# Editing a minibinder against a Diaporthe protein

The target is a Cyanovirin-N domain-containing protein from Diaporthe.

Target sequence: MSNLIFFLLLFSLAAANLGSYQNFTFSCESIYSFGEEHRNISAVCRRDAVVSHLDLNDCIGNVQGQLVCSNQNYLNTCWDCNFTQLAIHEPAWLECNCDTNDGIDMRVAKNLNDCVGNDDGQLRC

Starting binder: MIEELLEKFSGEALELLKDVVDQALKQFPGEEGEEAIEKILEEYPDEDVDSIAMKINDAILYLKAGYSVEEALEKIKD

Computed backbone of the complex, before any changes:
């Protein structure tokens, strides 16, 4: 098999980890994080709605050093987490140190638009 | 300075704002980020804590985009 075919398969596998809800930053504003390891995110996702909160520990898990959507409890094996957004309506990123099955820890990141969406003004995963 | 301004809050509000400030300064370290946060805490002391948190984060995003502290503070006004 050519390296190009293998490379294209890797792209497909990376995109396959999508949650049931997606793309919250495209319609939500004033996004901030708080709580232990910045696990809670908040945003205004409808102009006349109150702020919506979501605990990322209910949305994301650590599978062999990868942050995966539609999972849970990543904080059991991840630490030193940071939440960043480069600009309004751009993707938001979760970045942590996480354990792998091999006893090695890695610094990993996840685009939260893969895992979190806006369901009529409420953050959902 | 920021710690002194935070003393007017207590309980869950204080803990939330500490976390918001921590996240903001990790995203935009330095004197301009600190100045923006200080001015927001001074200018909006009686606002709801979630509103203050939103203003802090929005101001930091404007600073990351290259706006000055003065411009960022103007953009977050209602």
């Amino acid at each position: 098999m050519s390296n190009l075919i293998f490379f294209l398969l890797l792209f497909s596998l990376a995109a396959a980890n999508l949650g049931s809800y997606q793309n919250f930053t495209f319609s939500c504003e004033s996004i901030y994080s708080f709580g232990e390891e910045h696990r809670n995110i908040s945003a205004v996702c409808r102009r006349d709605a109150v702020v919506s909160h979501l605990d990322l520990n209910d949305c994301i898990g650590n599978v062999q050093g990868q942050l995966v959507c539609s999972n849970q409890n990543y904080l059991n094996t991840c630490w030193d987490c940071n939440f960043t957004q480069l600009a309004i309506h751009e993707p938001a990123w979760l970045e942590c140190n996480c354990d792998t099955n091999d006893g090695i820890d890695m610094r990993v990141a996840k685009n939260l638009n893969d895992c979190v969406g806006n369901d009529d003004g409420q953050l959902r995963c | 300075m920021i710690e002194e301004l935070l003393e007017k809050f207590s309980g869950e509000a204080l803990e939330l704002l500490k976390d918001v400030v921590d996240q903001a300064l990790k995203q935009f370290p330095g004197e301009e980020g600190e100045e923006a946060i200080e001015k927001i805490l001074e200018e909006y002391p009686d606002e709801d804590v979630d509103s203050i948190a939103m203003k802090i984060n929005d101001a930091i995003l404007y600073l990351k985009a290259g706006y000055s502290v003065e411009e960022a503070l103007e953009k977050i006004k209602d």

All structures and changes in binding here come from prediction rather than measurement.

## Helix 2 and neighbouring contacts

Problem: In round 1, does the binder variant Asp19→Glu + Lys26→Glu show enhanced predicted affinity over the starting design?

Solution: No, diminished, so the starting design remains the current lead. On binder helix 2, Asp19 packs against target Phe34 and Gly35 and hydrogen-bonds to the Gly35 backbone, while Lys26 only grazes the target. A longer glutamate may misplace that bond, but the variant cannot be docked reliably, and either edit could be responsible.

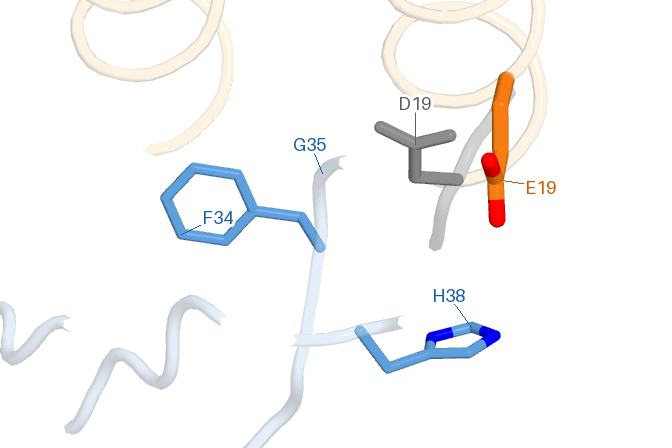
Asp19→Glu near Phe34, Gly35 and His38, with the old side chain gray, the new one orange and target residues blue. These views use one predicted model apiece and draw its polar contacts as dashes; the text follows the consensus of the predictions, so the two can differ.

Problem: Judge round 2's Gln27→Tyr + Asp58→Asn: does predicted binding drop?

Solution: Yes, it drops. Binder Gln27 rests on target Thr84 and hydrogen-bonds to the Gln85 backbone; Asp58, on binder helix 4, bonds to target Ser30. A bulky ring or the lost charge could disturb these bonds, though the new contacts are uncertain.

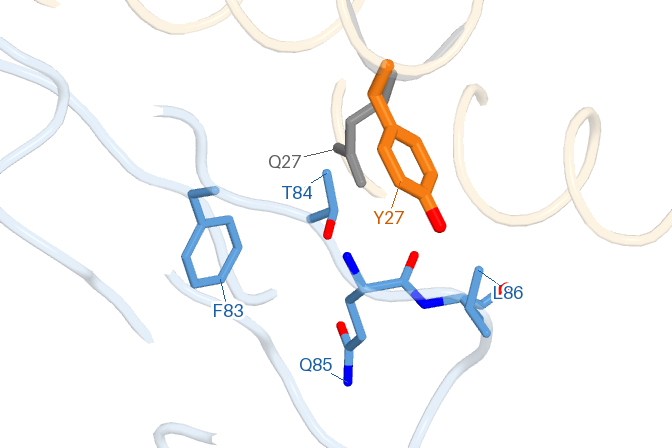
Gln27→Tyr, laid onto the earlier pose, beside target Thr84 and Gln85.

Problem: What is your best estimate for round 3: does Leu16→Val + Asp22→His strengthen, weaken or preserve binding?

Solution: Strengthens, by this estimate, and both edits enter the current lead. On helix 2, Leu16 touches target Tyr32 and Phe34, whereas the shorter valine reaches only Phe34. Asp22 hydrogen-bonds to target His38, but its replacement has no stable partner. Contacts are lost, so they do not explain the gain.

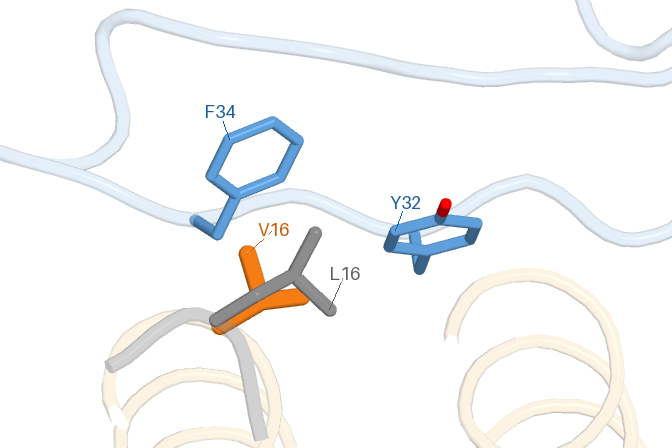
Leu16→Val beside target Tyr32 and Phe34.

Problem: In round 4, is Val16→Leu + Asp19→Glu predicted to bind more tightly than the current lead?

Solution: No, less tightly. Both original residues touch target Phe34, and the variant's placement is unclear. Glu19 has now appeared in two setbacks, suggesting that aspartate's shorter reach suits the target's Gly35 backbone, although restoring leucine may also cost something.

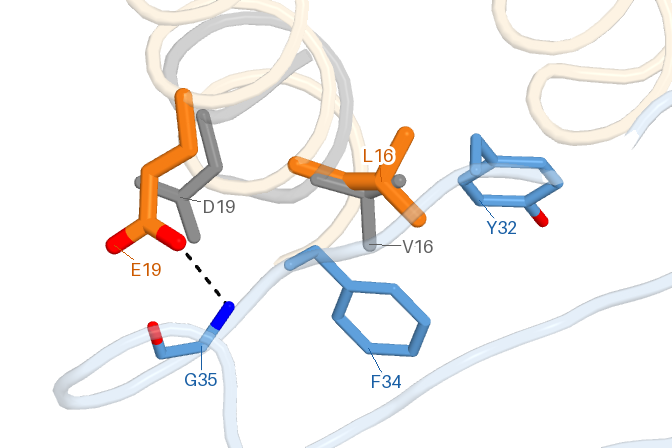
Asp19→Glu + Val16→Leu near target Tyr32, Phe34 and Gly35.

## Facing target Tyr32 and Thr84

Problem: Consider round 5's Ala53→Leu + Ala65→Pro: does computed binding fall?

Solution: Yes, steeply. Binder Ala53, on helix 4, sets its methyl group against target Tyr32, while Ala65 makes no lasting contact. Leucine may crowd the ring, and proline may distort the helix. No dependable complex emerges to distinguish these possibilities.

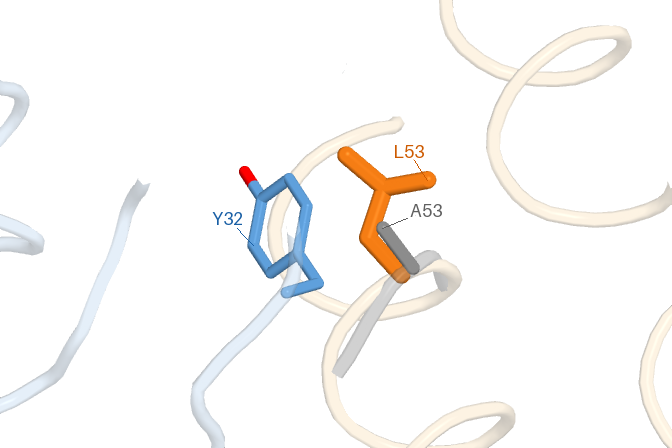
Ala53→Leu, laid onto the earlier pose, beside target Tyr32.

Problem: Would you estimate that Gln27→Val, in round 6, strengthens, weakens or preserves binding?

Solution: Weakens, by this estimate, and the binding arrangement becomes uncertain. This lone edit shows that binder position 27 matters. Valine's side chain cannot hydrogen-bond, so losing glutamine's link to the target's Gln85 backbone is a likely cause.

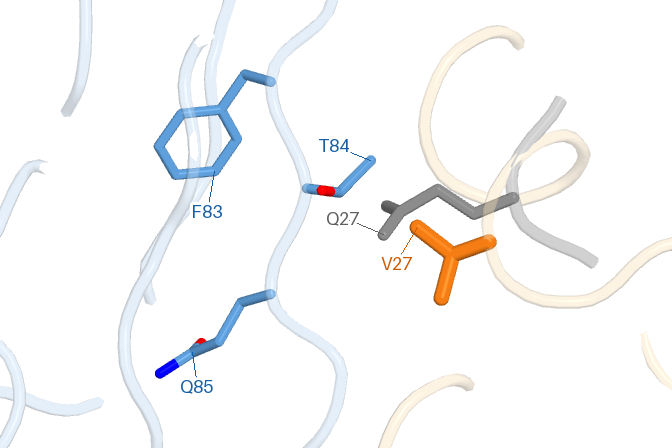
Gln27→Val near target Phe83, Thr84 and Gln85.

Problem: Does round 7's Lys26→Gln + Ala53→Val show enhanced predicted affinity?

Solution: No, greatly diminished. In the current lead, Lys26 lies against target Asn82 and Ala53 against target Tyr32; neither replacement can be located with confidence. Even valine may be too bulky beside that ring, though the simultaneous loss of lysine's charge clouds the inference.

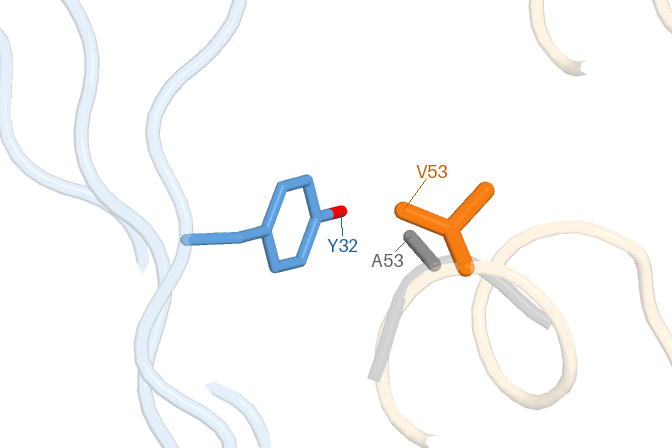
Ala53→Val beside target Tyr32.

## Polar contacts along both helices

Problem: Judge Lys26→Leu + Asp58→Asn in round 8: does modelled binding drop?

Solution: Yes, it drops. Leucine offers no polar group to target Asn82, and asparagine removes the charge from the binder's hydrogen bond with target Ser30. Either could matter, and the variant's unresolved position does not tell us which.

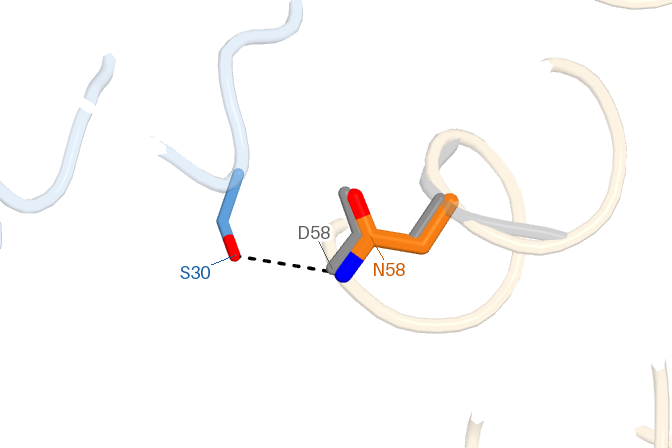
Asp58→Asn beside target Ser30.

Problem: For round 9, what is your best estimate of how Asp19→Ser + Gln27→Pro affects binding?

Solution: It weakens binding sharply, by this estimate, leaving no trustworthy arrangement. Both original side chains hydrogen-bond to the target's backbone, at Gly35 and Gln85 respectively. Serine may fall short, while proline cannot donate a hydrogen bond and may bend helix 2.

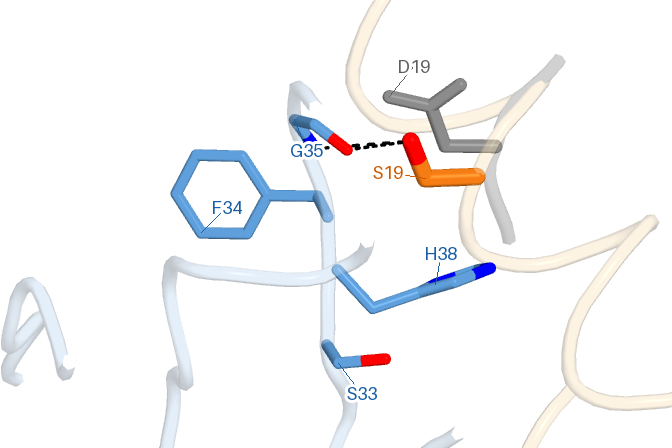
Asp19→Ser near target Phe34, Gly35 and His38.

Problem: Is round 10's Asp50→Tyr + Met54→Val expected to have higher affinity than the current lead?

Solution: No, much lower. On helix 4, Asp50 hydrogen-bonds to target Tyr32 and touches Val51, while Met54 spreads across target Ser30, Tyr32 and Val44. Tyrosine may be too large, and valine lacks methionine's flexible reach, but the new contacts cannot be established.

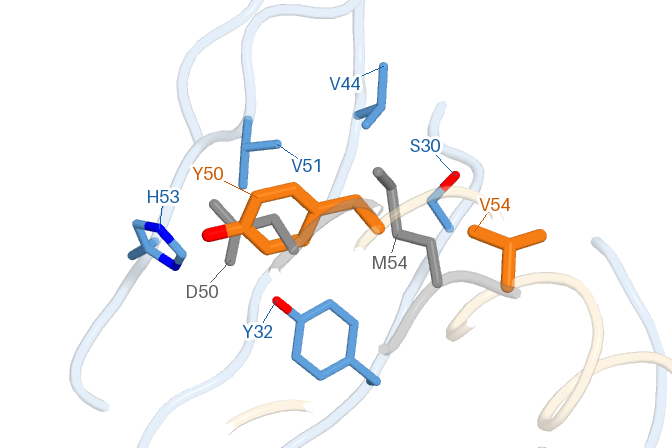
Met54→Val + Asp50→Tyr among target Ser30, Tyr32, Val44, Val51 and His53.

Problem: Weigh Lys26→Arg + Asp50→Glu in round 11: does predicted binding fall?

Solution: No, it climbs, and both edits join the current lead. Arg26 keeps lysine's contact with target Asn82 and adds a salt bridge to target Asp80, despite approaching the target's positive Arg107. Glu50 still touches target Val51 but hydrogen-bonds to target His53 instead of Tyr32. Elsewhere, binder His22 gains a hydrogen bond to target His38, and binder Gln23 packs against target Phe83. Longer reach with unchanged charge plausibly helps, though neither edit is tested alone.

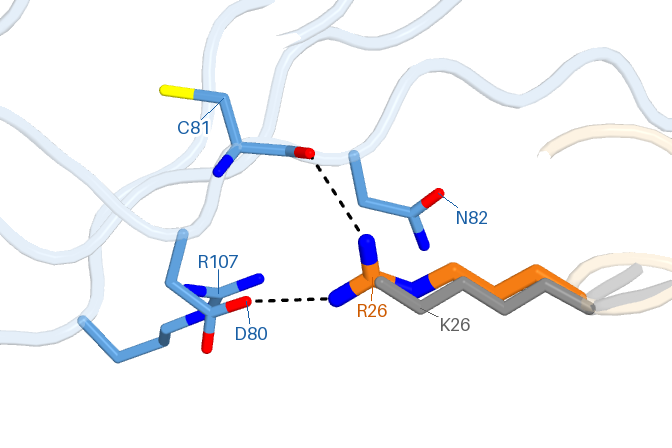
Lys26→Arg near target Asp80, Asn82 and Arg107.

## Helix 4 and the target loop from Gln85 to Ile88

Problem: In round 12, would you estimate that Ala53→Leu + Leu61→Glu strengthens, weakens or preserves binding?

Solution: Weakens it greatly, by this estimate. Binder Leu61, on helix 4, nestles against target Gln85, Ala87 and Ile88, a largely nonpolar patch where a charge would probably be costly. Leucine may also crowd target Tyr32, and the variant's fit remains undetermined.

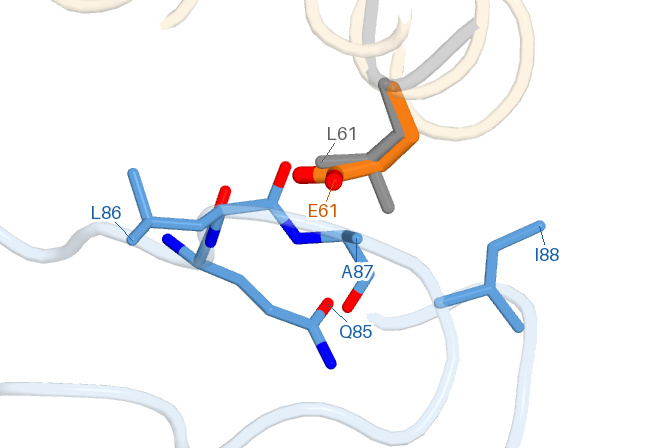
Leu61→Glu, laid onto the earlier pose, near target Gln85, Ala87 and Ile88.

Problem: Does Gln27→Glu + Leu61→Asp enhance predicted affinity in round 13?

Solution: No, it is greatly diminished, with no credible placement on the target. Glutamate keeps glutamine's shape but lacks the amide hydrogens that may bond to the target's Gln85 backbone. Aspartate brings a charge toward target Ala87 and Ile88. Both edits could therefore unsettle the same loop.

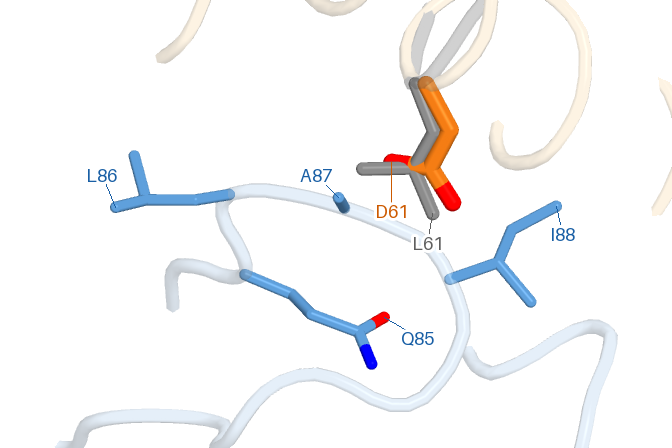
Leu61→Asp, laid onto the earlier pose, near target Gln85, Ala87 and Ile88.

Problem: Judge round 14's Ala53→Lys + Leu61→Met: does computed binding drop?

Solution: Yes, heavily. Methionine preserves the nonpolar character facing target Ile88, whereas lysine puts a long, charged chain where only a methyl meets target Tyr32. Lysine looks the likelier cause, but without an isolating variant or a reliable structure, methionine remains suspect too.

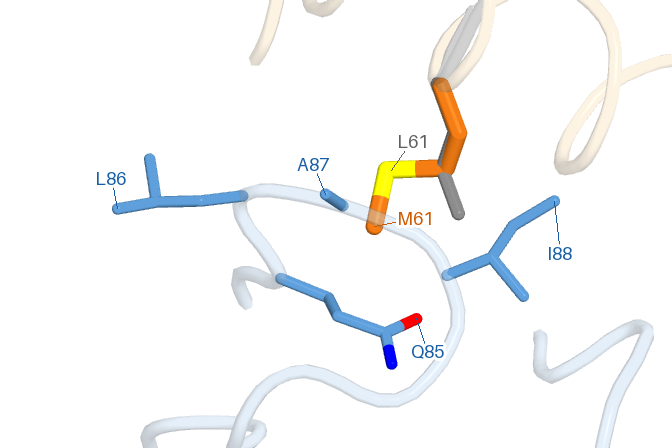
Leu61→Met, laid onto the earlier pose, near target Gln85, Ala87 and Ile88.

Problem: What effect on binding would you estimate for Glu50→Lys + Ala53→Gln in round 15?

Solution: A large weakening, by this estimate, with the new contacts unknown. Lysine reverses the charge that faces target His53, and glutamine adds bulk beside target Tyr32. Nonpolar, charged and polar replacements for binder Ala53 have all accompanied large losses, pointing to limited space, although each comes with another edit.

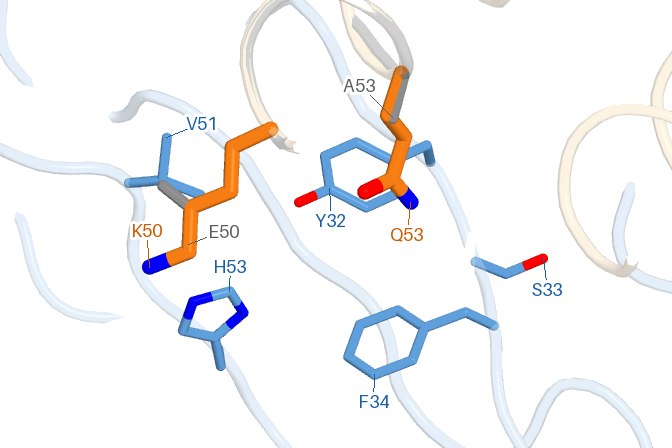
Glu50→Lys + Ala53→Gln, laid onto the earlier pose, near target Tyr32, Val51 and His53.

## Helix 2 along target Asn82 to Gln85

Problem: In round 16, does Gln27→Phe show enhanced predicted affinity over the current lead?

Solution: No, greatly diminished, and the binder's position is left in doubt. Phenylalanine offers more surface to target Thr84 but cannot replace the hydrogen bond to the Gln85 backbone. Extra nonpolar area apparently does not compensate.

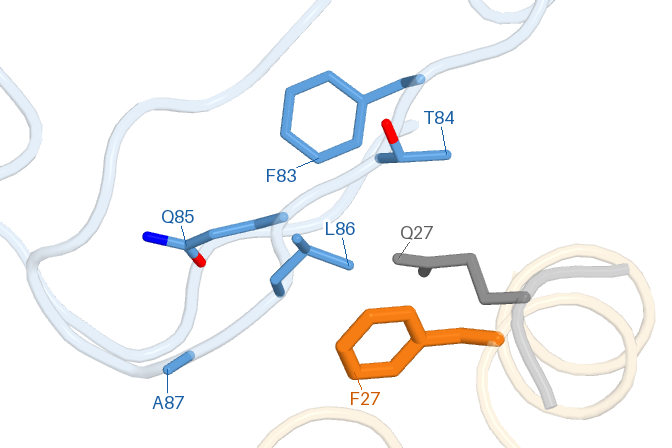
Gln27→Phe near target Thr84, Gln85 and Leu86.

Problem: Judge Gln27→Ala in round 17: does modelled binding drop?

Solution: Yes, sharply, and no convincing complex forms. Alanine suits helices and is too small to crowd target Thr84, so bulk cannot explain every setback here. Losing the amide that reaches the target's Gln85 backbone fits all the replacements tried.

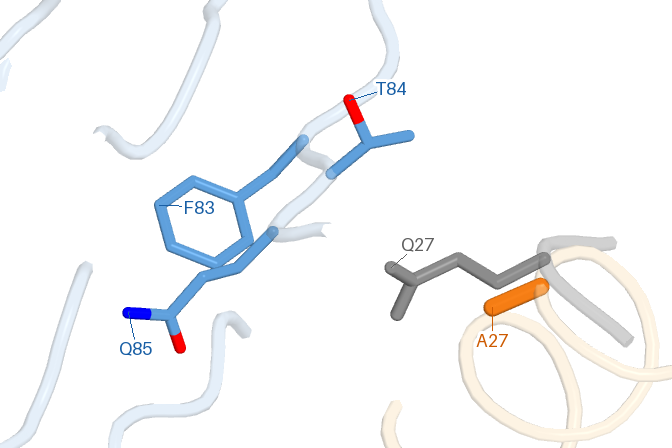
Gln27→Ala near target Phe83, Thr84 and Gln85.

Problem: For round 18, give your best estimate: does Gln23→Asn strengthen, weaken or preserve binding?

Solution: Strengthens it greatly, by this estimate, and the edit is kept. Like glutamine, Asn23 on helix 2 packs against target His38 and hydrogen-bonds to the target's Phe83 backbone. It gives up packing on Phe83 and hydrogen bonds to His38 and Asn82, and binder His22 also loses its His38 bond.

Meanwhile, binder Arg26 leaves target Asp80 and the like-charged Arg107, forming hydrogen bonds to target Asn82, Thr84 and the Phe83 backbone. The shorter amide probably makes room for arginine to settle along this strand.

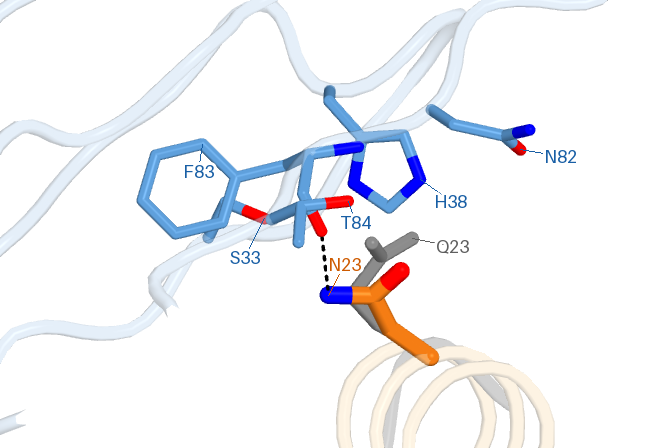
Gln23→Asn near target His38, Asn82, Phe83 and Thr84.

## What this target wants from a binder

The best design comes from round 18 and carries Leu16→Val + Asp22→His + Gln23→Asn + Lys26→Arg + Asp50→Glu. It is predicted to bind far better than the starting design, with a confidently modelled interface.

Final binder: MIEELLEKFSGEALEVLKDVVHNALRQFPGEEGEEAIEKILEEYPDEDVESIAMKINDAILYLKAGYSVEEALEKIKD

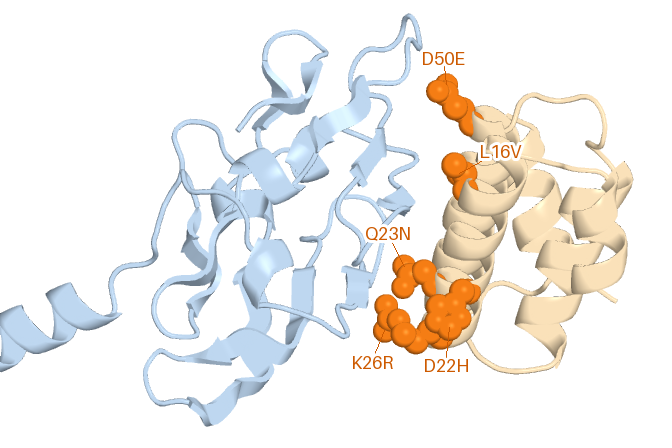
The whole final complex, with the target pale blue, the binder pale orange and side chains that differ from the start as orange spheres.

On helix 2, the predictions favor polar side chains sized to reach the target's backbone: Asp19 for Gly35, Asn23 for Phe83 and Gln27 for Gln85, with Arg26 bonding along Asn82 to Thr84. The evidence is clearest for Asn23 and Gln27, the positions edited alone. Compact, nonpolar Val16 and Val20 cover target Phe34 and Tyr32.

On helix 4, they favor small Ala53 and flexible Met54 against target Tyr32, nonpolar Leu61 against target Ala87 and Ile88, and acidic Glu50 and Asp58 facing target His53 and Ser30. Binder Asn57 and Lys64 add hydrogen bonds to the target's backbone and Tyr62 packs on target Ile88, though these three go untested.

The predictions argue against replacing binder Gln27. Less directly, because the edits come in pairs, they also discourage enlarging Ala53, changing Asp19, adding negative charge at 61, removing the charge at 26, 50 or 58, and putting proline in either helix.